Scientist: The target is 4a-hydroxytetrahydrobiopterin dehydratase from Alicyclobacillus: MDTPVIEEVLQEWLQEHRDWSRQDKRIRKRFRFKTFPESIQFVNQVAEIAEEHNHHPFIQIDFRVVTLELTSWHARGITVLDLQLADKYDALVED

The starting design is this nanobody: DVQLQASGGGSVQAGGSLRLSCVASQNLDNIFMLGWYRQVPGSQRERVALIRDASTKYAGSVEGRFTISRDNAKNSIYLQMNNLKPEDSAVYYCRAWATGAYWGQGTQVTVSS

Predicted structure:
């Protein structure tokens, strides 16, 4: 689906996902790990999900901190897919 | 547009159970989040439960007593309400989030002591 979510949807999603923030047309979250290998393992798991859906986040690795940033360039905004993938990335670190 | 039709409300004595249903006009693949809210007259709607994929979230006042679930084959979501209390009395609404956000019509739940 190539249509951005309406602002109400985005704001309500953010209210339920307080660790995610929004800047303009991107959503972003920092994931902190106890060790560098754990951060790399997380990045590999993210890569698998991104390849499966053919939709890739921006990934920044600062030692034990991984920052993910999602947007849909083709839609010029945040789509349902971006929000679904953000939920999948959260699930990688939730027990 | 997604149209939602909620049902299953009614009157029950405290300690009883009810199951609410909400049927969507289109399949649920396009809907990334679903929820149940409730409202008493004069108050804002209160979020009761949310469901995404297999992840659920509940208001503290209903945790352990209410269960949200979905059946994609029937385009439906449910709220199983057990051990009902008088303070659970409200109009209950389902909500769906896709590119837009949509409300169902309310169904009244009345719990008598």
């Amino acid at each position: 689906m190539d249509t951005p979510v309406i602002e109400e949807v985005l704001q309500e999603w953010l209210q339920e996902h307080r660790d995610w923030s929004r800047q303009d047309k991107r959503i972003r979250k920092r994931f902190r790990f106890k060790t560098f290998p754990e951060s790399i393992q997380f990045v590999n798991q993210v890569a698998e999900i991104a390849e499966e859906h053919n939709h890739h986040p921006f990934i920044q690795i600062d030692f034990r901190v991984v920052t993910l940033e999602l947007t849909s360039w083709h839609a010029r905004g945040i789509t349902v897919l971006d929000l679904q993938l953000a939920d999948k990335y959260d699930a990688l670190v939730e027990d | 547009d997604v149209q939602l039709q909620a049902s299953g409300g009614g009157s029950v004595q405290a300690g009883g159970s009810l199951r609410l249903s909400c049927v969507a006009s289109q399949n649920l693949d396009n809907i990334f989040m679903l929820g149940w809210y409730r409202q008493v007259p004069g108050s804002q709607r209160e979020r009761v439960a949310l469901i995404r994929d297999a992840s659920t979230k509940y208001a503290g006042s209903v945790e352990g007593r209410f269960t949200i679930s979905r059946d994609n084959a029937k385009n439906s979501i449910y709220l199983q309400m057990n051990n009902l209390k008088p303070e659970d009395s409200a109009v209950y609404y389902c909500r769906a989030w896709a590119t837009g956000a949509y409300w169902g019509q309310g169904t009244q739940v009345t719990v008598s002591s």

How does it sit on the target?

Colleague: The structures and outcomes here are all computed predictions, untested by experiment. Numbering runs sequentially along each chain, with no antibody scheme.

In the binder's CDR1, Phe32 rests on a largely hydrophobic helical patch formed by target Val9, Trp13, Val80, Leu83 and Gln84. Framework Arg47 and CDR2 Lys57 form salt bridges with target Glu16, which binder Leu50 also touches. Elsewhere in CDR2, Arg52 packs against and hydrogen-bonds to target His17, and Asp53 pairs with target Lys88.

In CDR3, Arg95 forms salt bridges with target Glu8 and Glu12, while Trp97 lies against target Val9 and hydrogen-bonds to Glu12. Binder Thr99 touches target Thr3 and shares a backbone hydrogen bond with target Ile6.

Scientist: I'm tempted to drop Ser55Lys from the panel. Would that mean missing a better binder?

Colleague: No, it is predicted to bind about the same. Ser55 in CDR2 has no steady partner, and lysine reaches target Glu94 to form a salt bridge. However, the bridge from binder Asp53 to target Lys88 disappears, so the changes may cancel. The starting design stays.

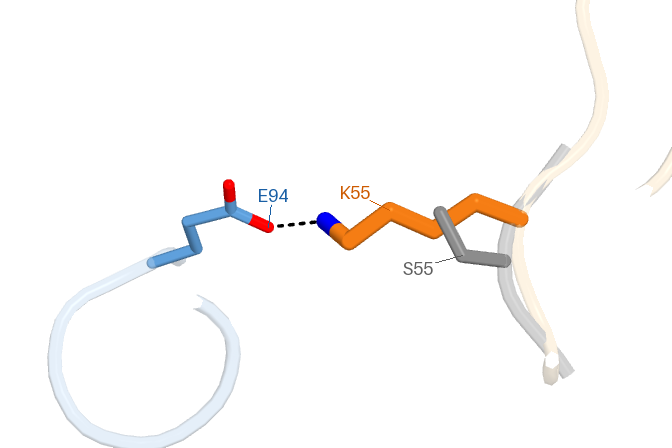
Ser55Lys beside target Glu94, with the old side chain gray, the new one orange and target residues blue. Only one of the repeated predictions is pictured each time, with dashes for its possible hydrogen bonds; some don't hold up in repeat predictions, and the text doesn't count them.

Scientist: Would the nanobody bind better or worse after Phe32Gln?

Colleague: Worse, according to the prediction, and the pose changes. Glutamine touches target Val5, Val9 and Val80 and hydrogen-bonds to the Ile6 backbone, but gives up the ring's contacts with Trp13, Leu83 and Gln84. A polar amide probably suits this greasy patch poorly.

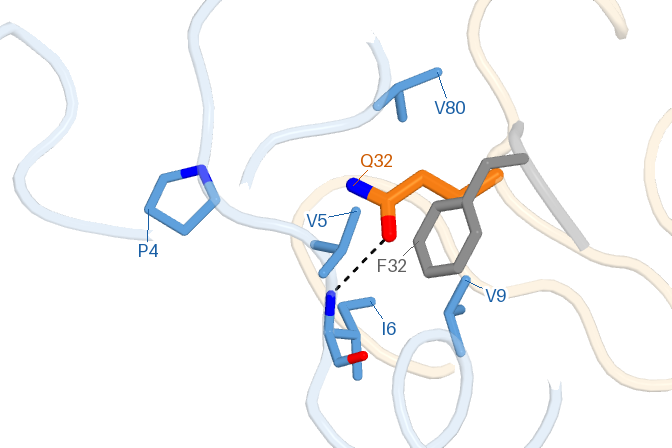
Phe32Gln near target Val5, Ile6, Val9 and Val80, with the old binder laid onto the new pose.

Scientist: Is the variant with Arg52His and Thr99Ser a downgrade from the best design so far?

Colleague: Yes, a predicted downgrade. Histidine keeps arginine's packing and hydrogen bonding with target His17 and adds both with Asp87. Serine keeps the backbone bond to target Ile6 but, lacking threonine's methyl group, no longer touches Thr3. That loss could matter, though neither swap can be blamed separately.

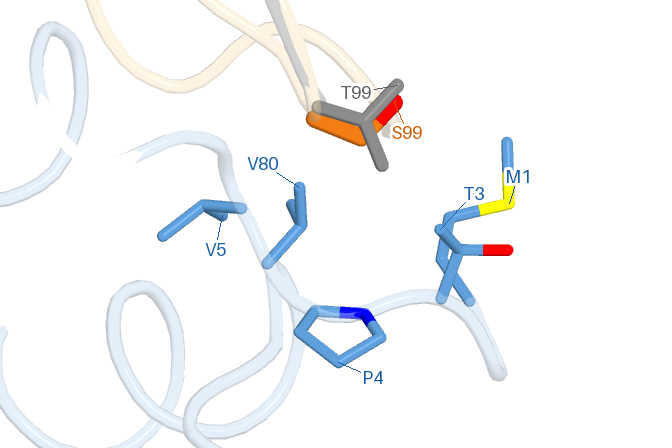
Thr99Ser with target Thr3, Pro4 and Val5 nearby.

Scientist: Describe the change in predicted affinity from Arg95Ser together with Ala98Arg.

Colleague: Predicted affinity falls sharply, and the binder cannot be placed reliably. Serine removes the charge that pairs with target Glu8 and Glu12. Arginine adds bulk and charge where Ala98 in CDR3 only grazes target Val5, Val9 and Val80. Either change could be responsible.

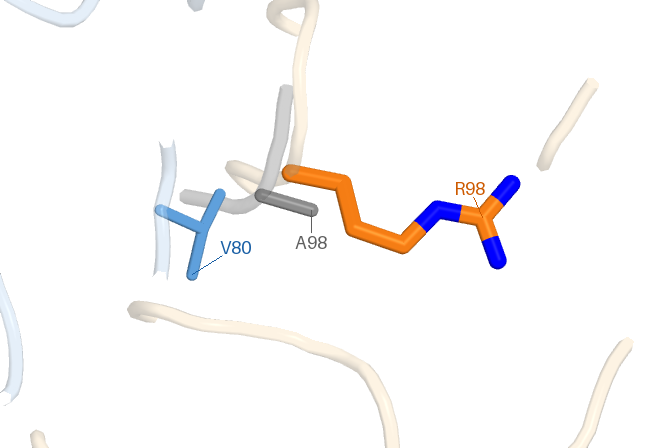
Ala98Arg shown with target Val80.

Scientist: Should I prioritize Trp97Arg when choosing which binders to make?

Colleague: No, deprioritize it; predicted binding falls a long way, and the pose becomes uncertain. Tryptophan offers both a broad nonpolar face to target Val9 and a hydrogen bond to Glu12. Arginine could in principle pair with that glutamate, but charge apparently cannot replace the ring.

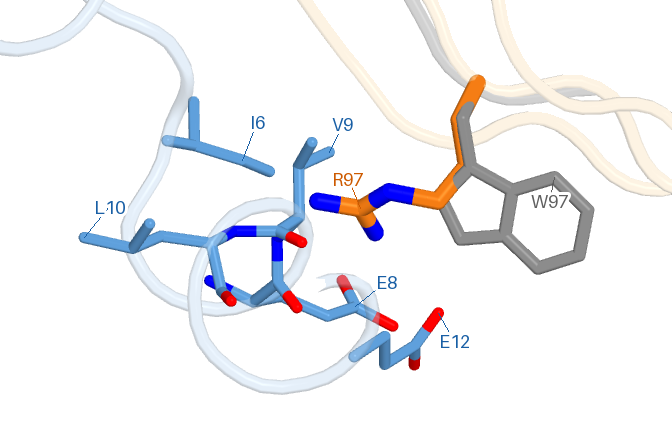
Trp97Arg laid onto the earlier design's pose, near target Glu8, Val9 and Glu12.

Scientist: Would I miss a better binder by dropping Ala101Pro?

Colleague: No, drop it; predicted binding declines. Ala101 in CDR3 only brushes target Ile6, Glu8 and Val9, and the proline variant has no trustworthy pose to inspect. Proline restricts the backbone and removes its amide hydrogen, so it may disturb the loop carrying binder Arg95 and Trp97.

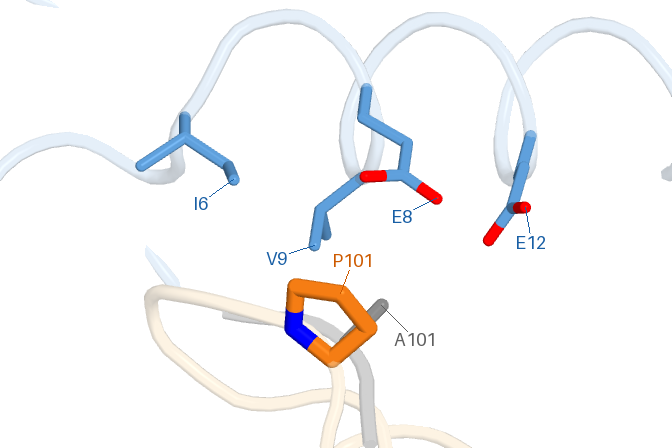
Ala101Pro with target Ile6, Glu8, Val9 and Glu12.

Scientist: Is binding better or worse after Asp53Trp?

Colleague: Neither, it is expected to be similar. The salt bridge with target Lys88 gives way to packing against Asp87 and Lys88. The ring's contact seems to repay the lost charge pair without adding more, so the starting design remains the best so far.

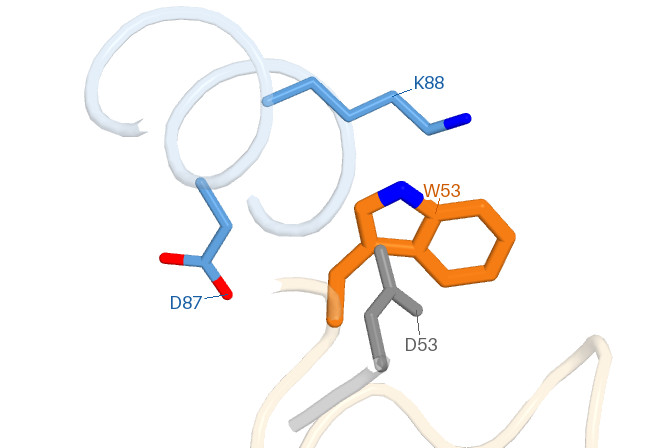
Asp53Trp beside target Asp87 and Lys88.

Scientist: Should Ile31Phe combined with Ser55Lys be considered a downgrade?

Colleague: No, it is a predicted upgrade, and both swaps carry forward. Ile31 in CDR1 has no lasting contact, whereas Phe31 hydrogen-bonds through its backbone to target Gln84, which binder Phe32 stops touching. Lys55 forms its salt bridge with target Glu94 and also packs against it. Since Ser55Lys alone is neutral, the gain appears to need Phe31, by itself or with the lysine. The ring may act by shaping its loop.

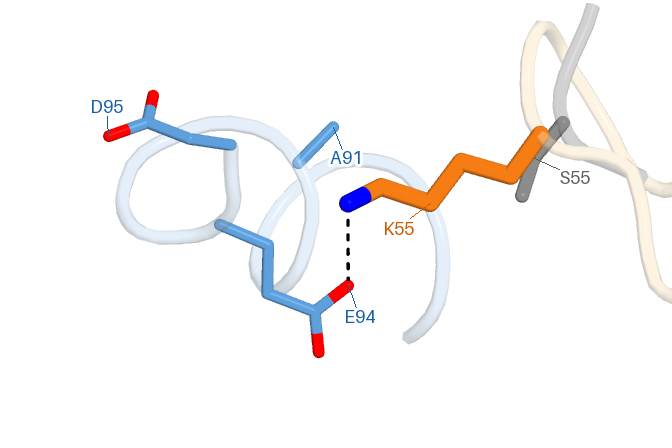
Ser55Lys with target Ala91, Glu94 and Asp95.

Scientist: On that new background, how does predicted affinity change with Phe32Trp?

Colleague: It holds steady. Tryptophan covers the same target residues as phenylalanine: Val9, Trp13, Val80 and Leu83. Meanwhile, binder Leu50, Lys55 and Trp97 lose their packing against target Glu16, Glu94 and Val9, respectively. The larger ring seems tolerated but finds no new partner, and it is not kept.

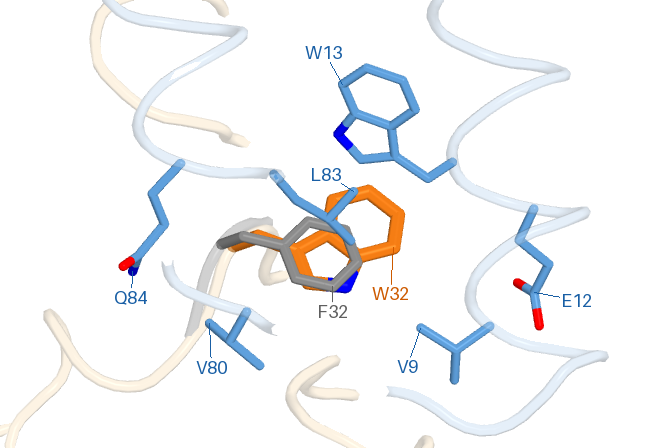
Phe32Trp among target Val9, Trp13, Val80 and Leu83.

Scientist: Does Asp53Gly deserve priority?

Colleague: Yes, predicted binding rises, making this the best design so far. Glycine gives up the salt bridge with target Lys88 and only skims Asp87. The gains are elsewhere: binder Arg52 now packs against target Glu16 and hydrogen-bonds to its backbone, and binder Trp97 adds packing with target Glu12. Tryptophan also removes the charge here, without benefit, so glycine's small size or flexibility may be what lets the binder settle.

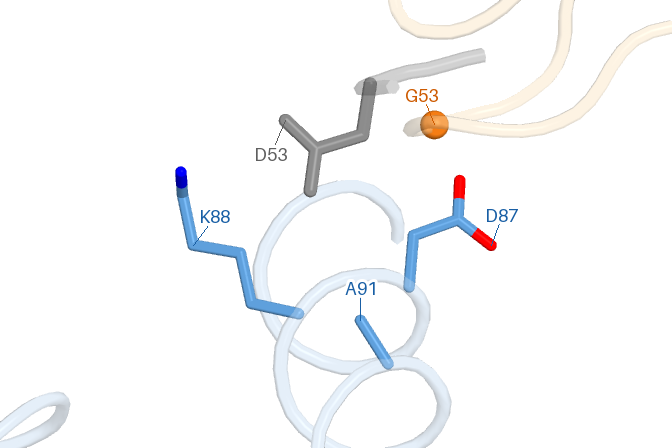
Asp53Gly near target Asp87, Lys88 and Ala91.

Scientist: If I leave Thr99Asp off the panel, do I lose a better binder?

Colleague: No, leave it off; modelled binding declines. The backbone bond to target Ile6 survives, but contact with Thr3 goes, as does the packing of binder Lys55 against target Glu94. Serine loses the same Thr3 contact, which suggests that threonine's methyl group is useful. Negative charge may also be unwelcome near this acidic face.

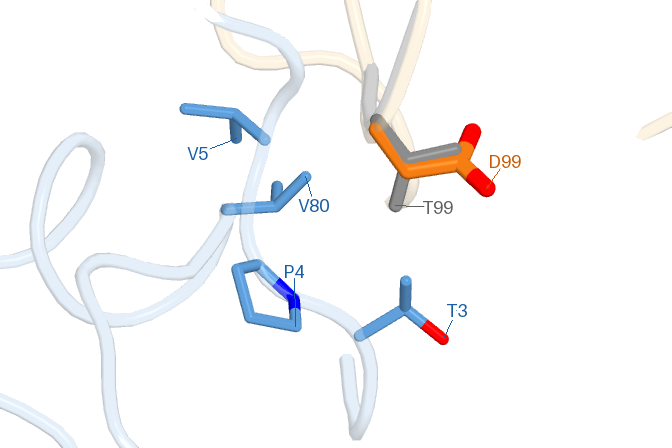
Thr99Asp with target Thr3, Pro4, Val5 and Val80.

Scientist: Would it bind better or worse with both Phe31Glu and Gly100Arg?

Colleague: Far worse, by prediction, with no dependable pose. Before the swaps, Phe31 makes its backbone bond to target Gln84, and Gly100 in CDR3 lightly touches target Ile6 and Val9. Glutamate might unsettle CDR1, or arginine might crowd those nonpolar residues, but their effects cannot be separated.

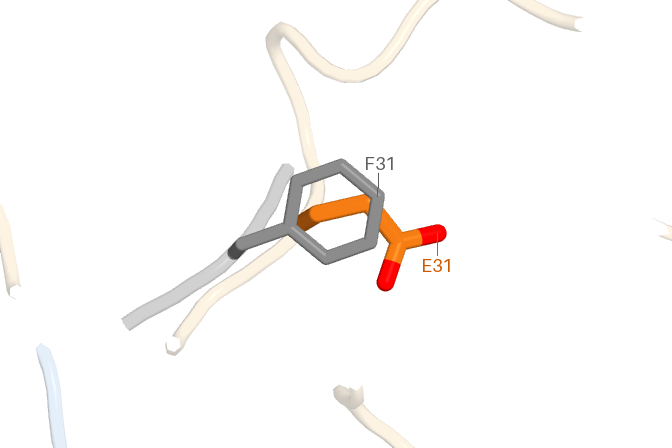
Phe31Glu, with no target residue close enough to be drawn.

Scientist: Does Trp97Ile count as a downgrade from the best design so far?

Colleague: Yes, a large predicted downgrade. Isoleucine still touches target Val9 but loses both the packing and the hydrogen bond with Glu12. Binder Asp29 also loses a backbone bond to target Gln84, and binder Met33 and Leu50 come off target Glu16. New contacts from binder Phe32, Tyr37 and Arg47 to target Gln84, Glu12 and Glu16, respectively, apparently fail to compensate. Alongside the arginine result, this suggests that the site favors tryptophan's combination of a flat ring and a hydrogen-bond donor.

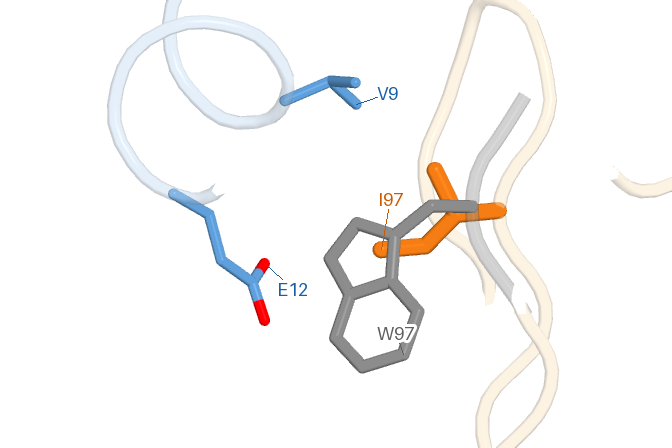
Trp97Ile beside target Val9 and Glu12.

Scientist: Describe what Phe32Val does to predicted affinity.

Colleague: Predicted affinity rises, and this becomes the best design so far. Valine lets go of target Val9 but keeps Trp13, Val80 and Leu83, while neighboring binder Met33 gains packing against target Glu12 and Trp13. A compact hydrophobic side chain may satisfy the patch while letting the methionine come closer.

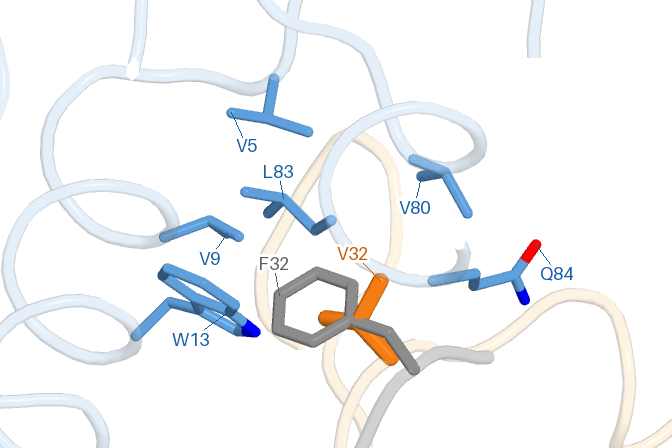
Phe32Val among target Val9, Trp13, Val80 and Leu83.

Scientist: Should I prioritize the variant with Phe31Gly and Val32Ile?

Colleague: No, predicted binding falls. Glycine loses the backbone bond to target Gln84 and scarcely reaches that residue. Isoleucine keeps valine's contacts and adds Gln84. A looser loop is one plausible cause and extra bulk at position 32 is another, but the swaps come together.

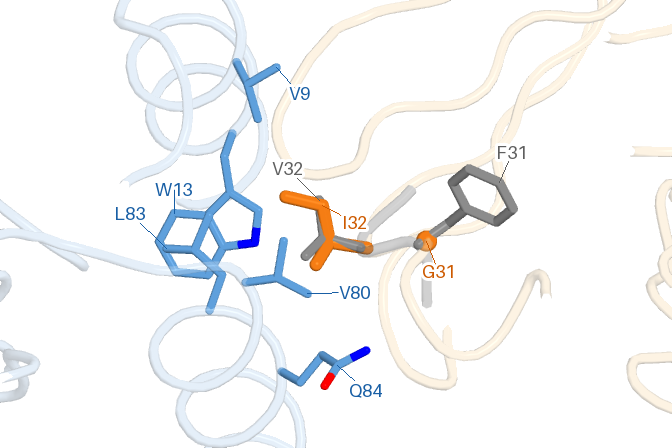
Phe31Gly and Val32Ile with target Trp13, Val80, Leu83 and Gln84.

Scientist: I'm tempted to drop Arg95Leu. Would I be passing over a better binder?

Colleague: No, drop it; predicted binding declines steeply. Leucine loses the salt bridges with target Glu8 and Glu12 and finds no stable partner. Binder Trp97 also loses its hydrogen bond to Glu12, although binder Arg52 gains one to target His17. This single swap supports the idea that those glutamates need a positive partner.

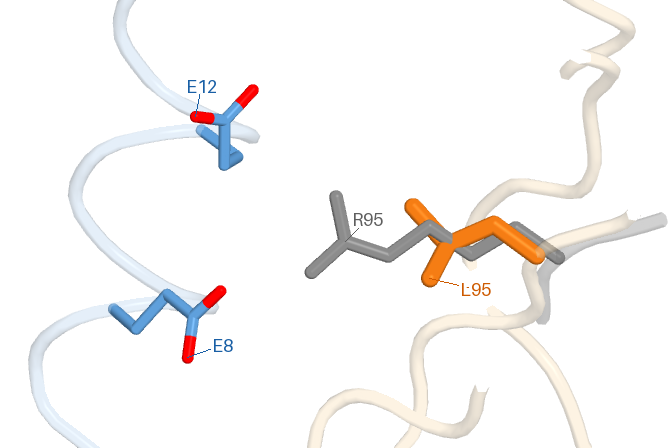
Arg95Leu beside target Glu8 and Glu12.

Scientist: Would binding be better or worse after Phe31Thr?

Colleague: Much worse, in the prediction, and the binder's placement becomes uncertain. The contacts don't explain this, since Phe31 bonds to target Gln84 through backbone atoms that threonine also has. An effect on the shape of CDR1 is possible.

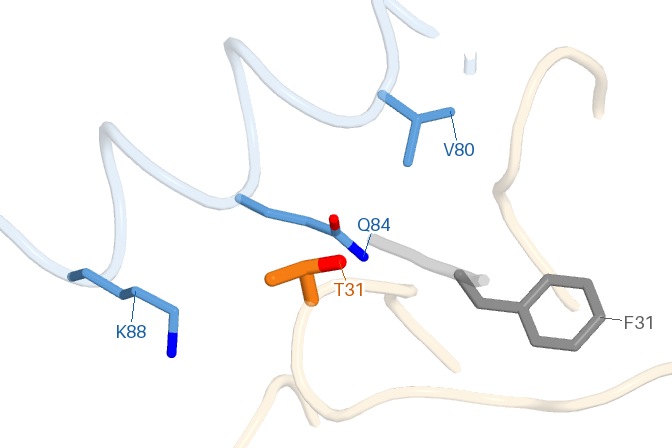
Phe31Thr laid onto the earlier design's pose, with target Val80, Gln84 and Lys88.

Scientist: Which design is best overall?

Colleague: The one carrying Ile31Phe, Phe32Val, Asp53Gly and Ser55Lys. It is predicted to bind far better than the start, with a confidently modelled interface in which the Gly53 backbone also hydrogen-bonds to target Asp87.

Its sequence is: DVQLQASGGGSVQAGGSLRLSCVASQNLDNFVMLGWYRQVPGSQRERVALIRGAKTKYAGSVEGRFTISRDNAKNSIYLQMNNLKPEDSAVYYCRAWATGAYWGQGTQVTVSS

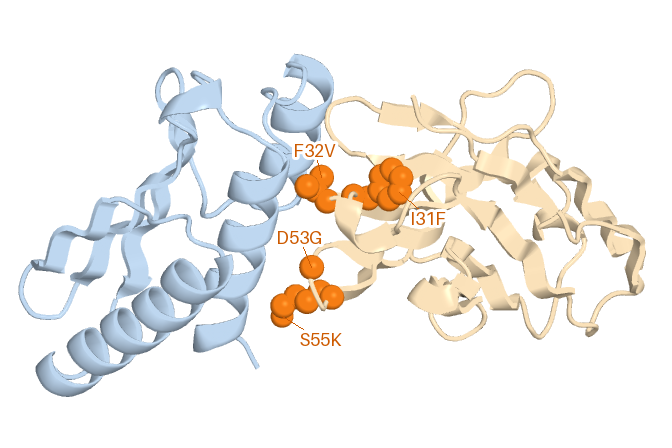
The whole final complex, with the target pale blue, the binder pale orange and side chains that differ from the start as orange spheres.

Scientist: So what does this target want from a binder?

Colleague: The predictions favor positive side chains facing its glutamates: binder Arg95 for target Glu8 and Glu12, binder Arg47 and Lys57 for target Glu16, and binder Lys55 for target Glu94. The support is strongest for Arg95, since Lys55 alone is neutral and the other two are never varied. In CDR3, they also favor tryptophan at 97, for its ring and hydrogen bond, and threonine at 99 beside the target's N-terminal loop.

The patch around target Trp13, Val80 and Leu83 seems to want a hydrophobic residue at binder position 32, where aromatics are tolerated but valine does best. Phenylalanine at 31 and glycine at 53 are favored too, perhaps because they position their loops.

The predictions argue against removing the charge at 95, replacing Trp97, or putting glutamine at 32, threonine at 31, aspartate at 99 or proline at 101. Arginine at 98 or 100 is also suspect, though each appears only alongside another swap.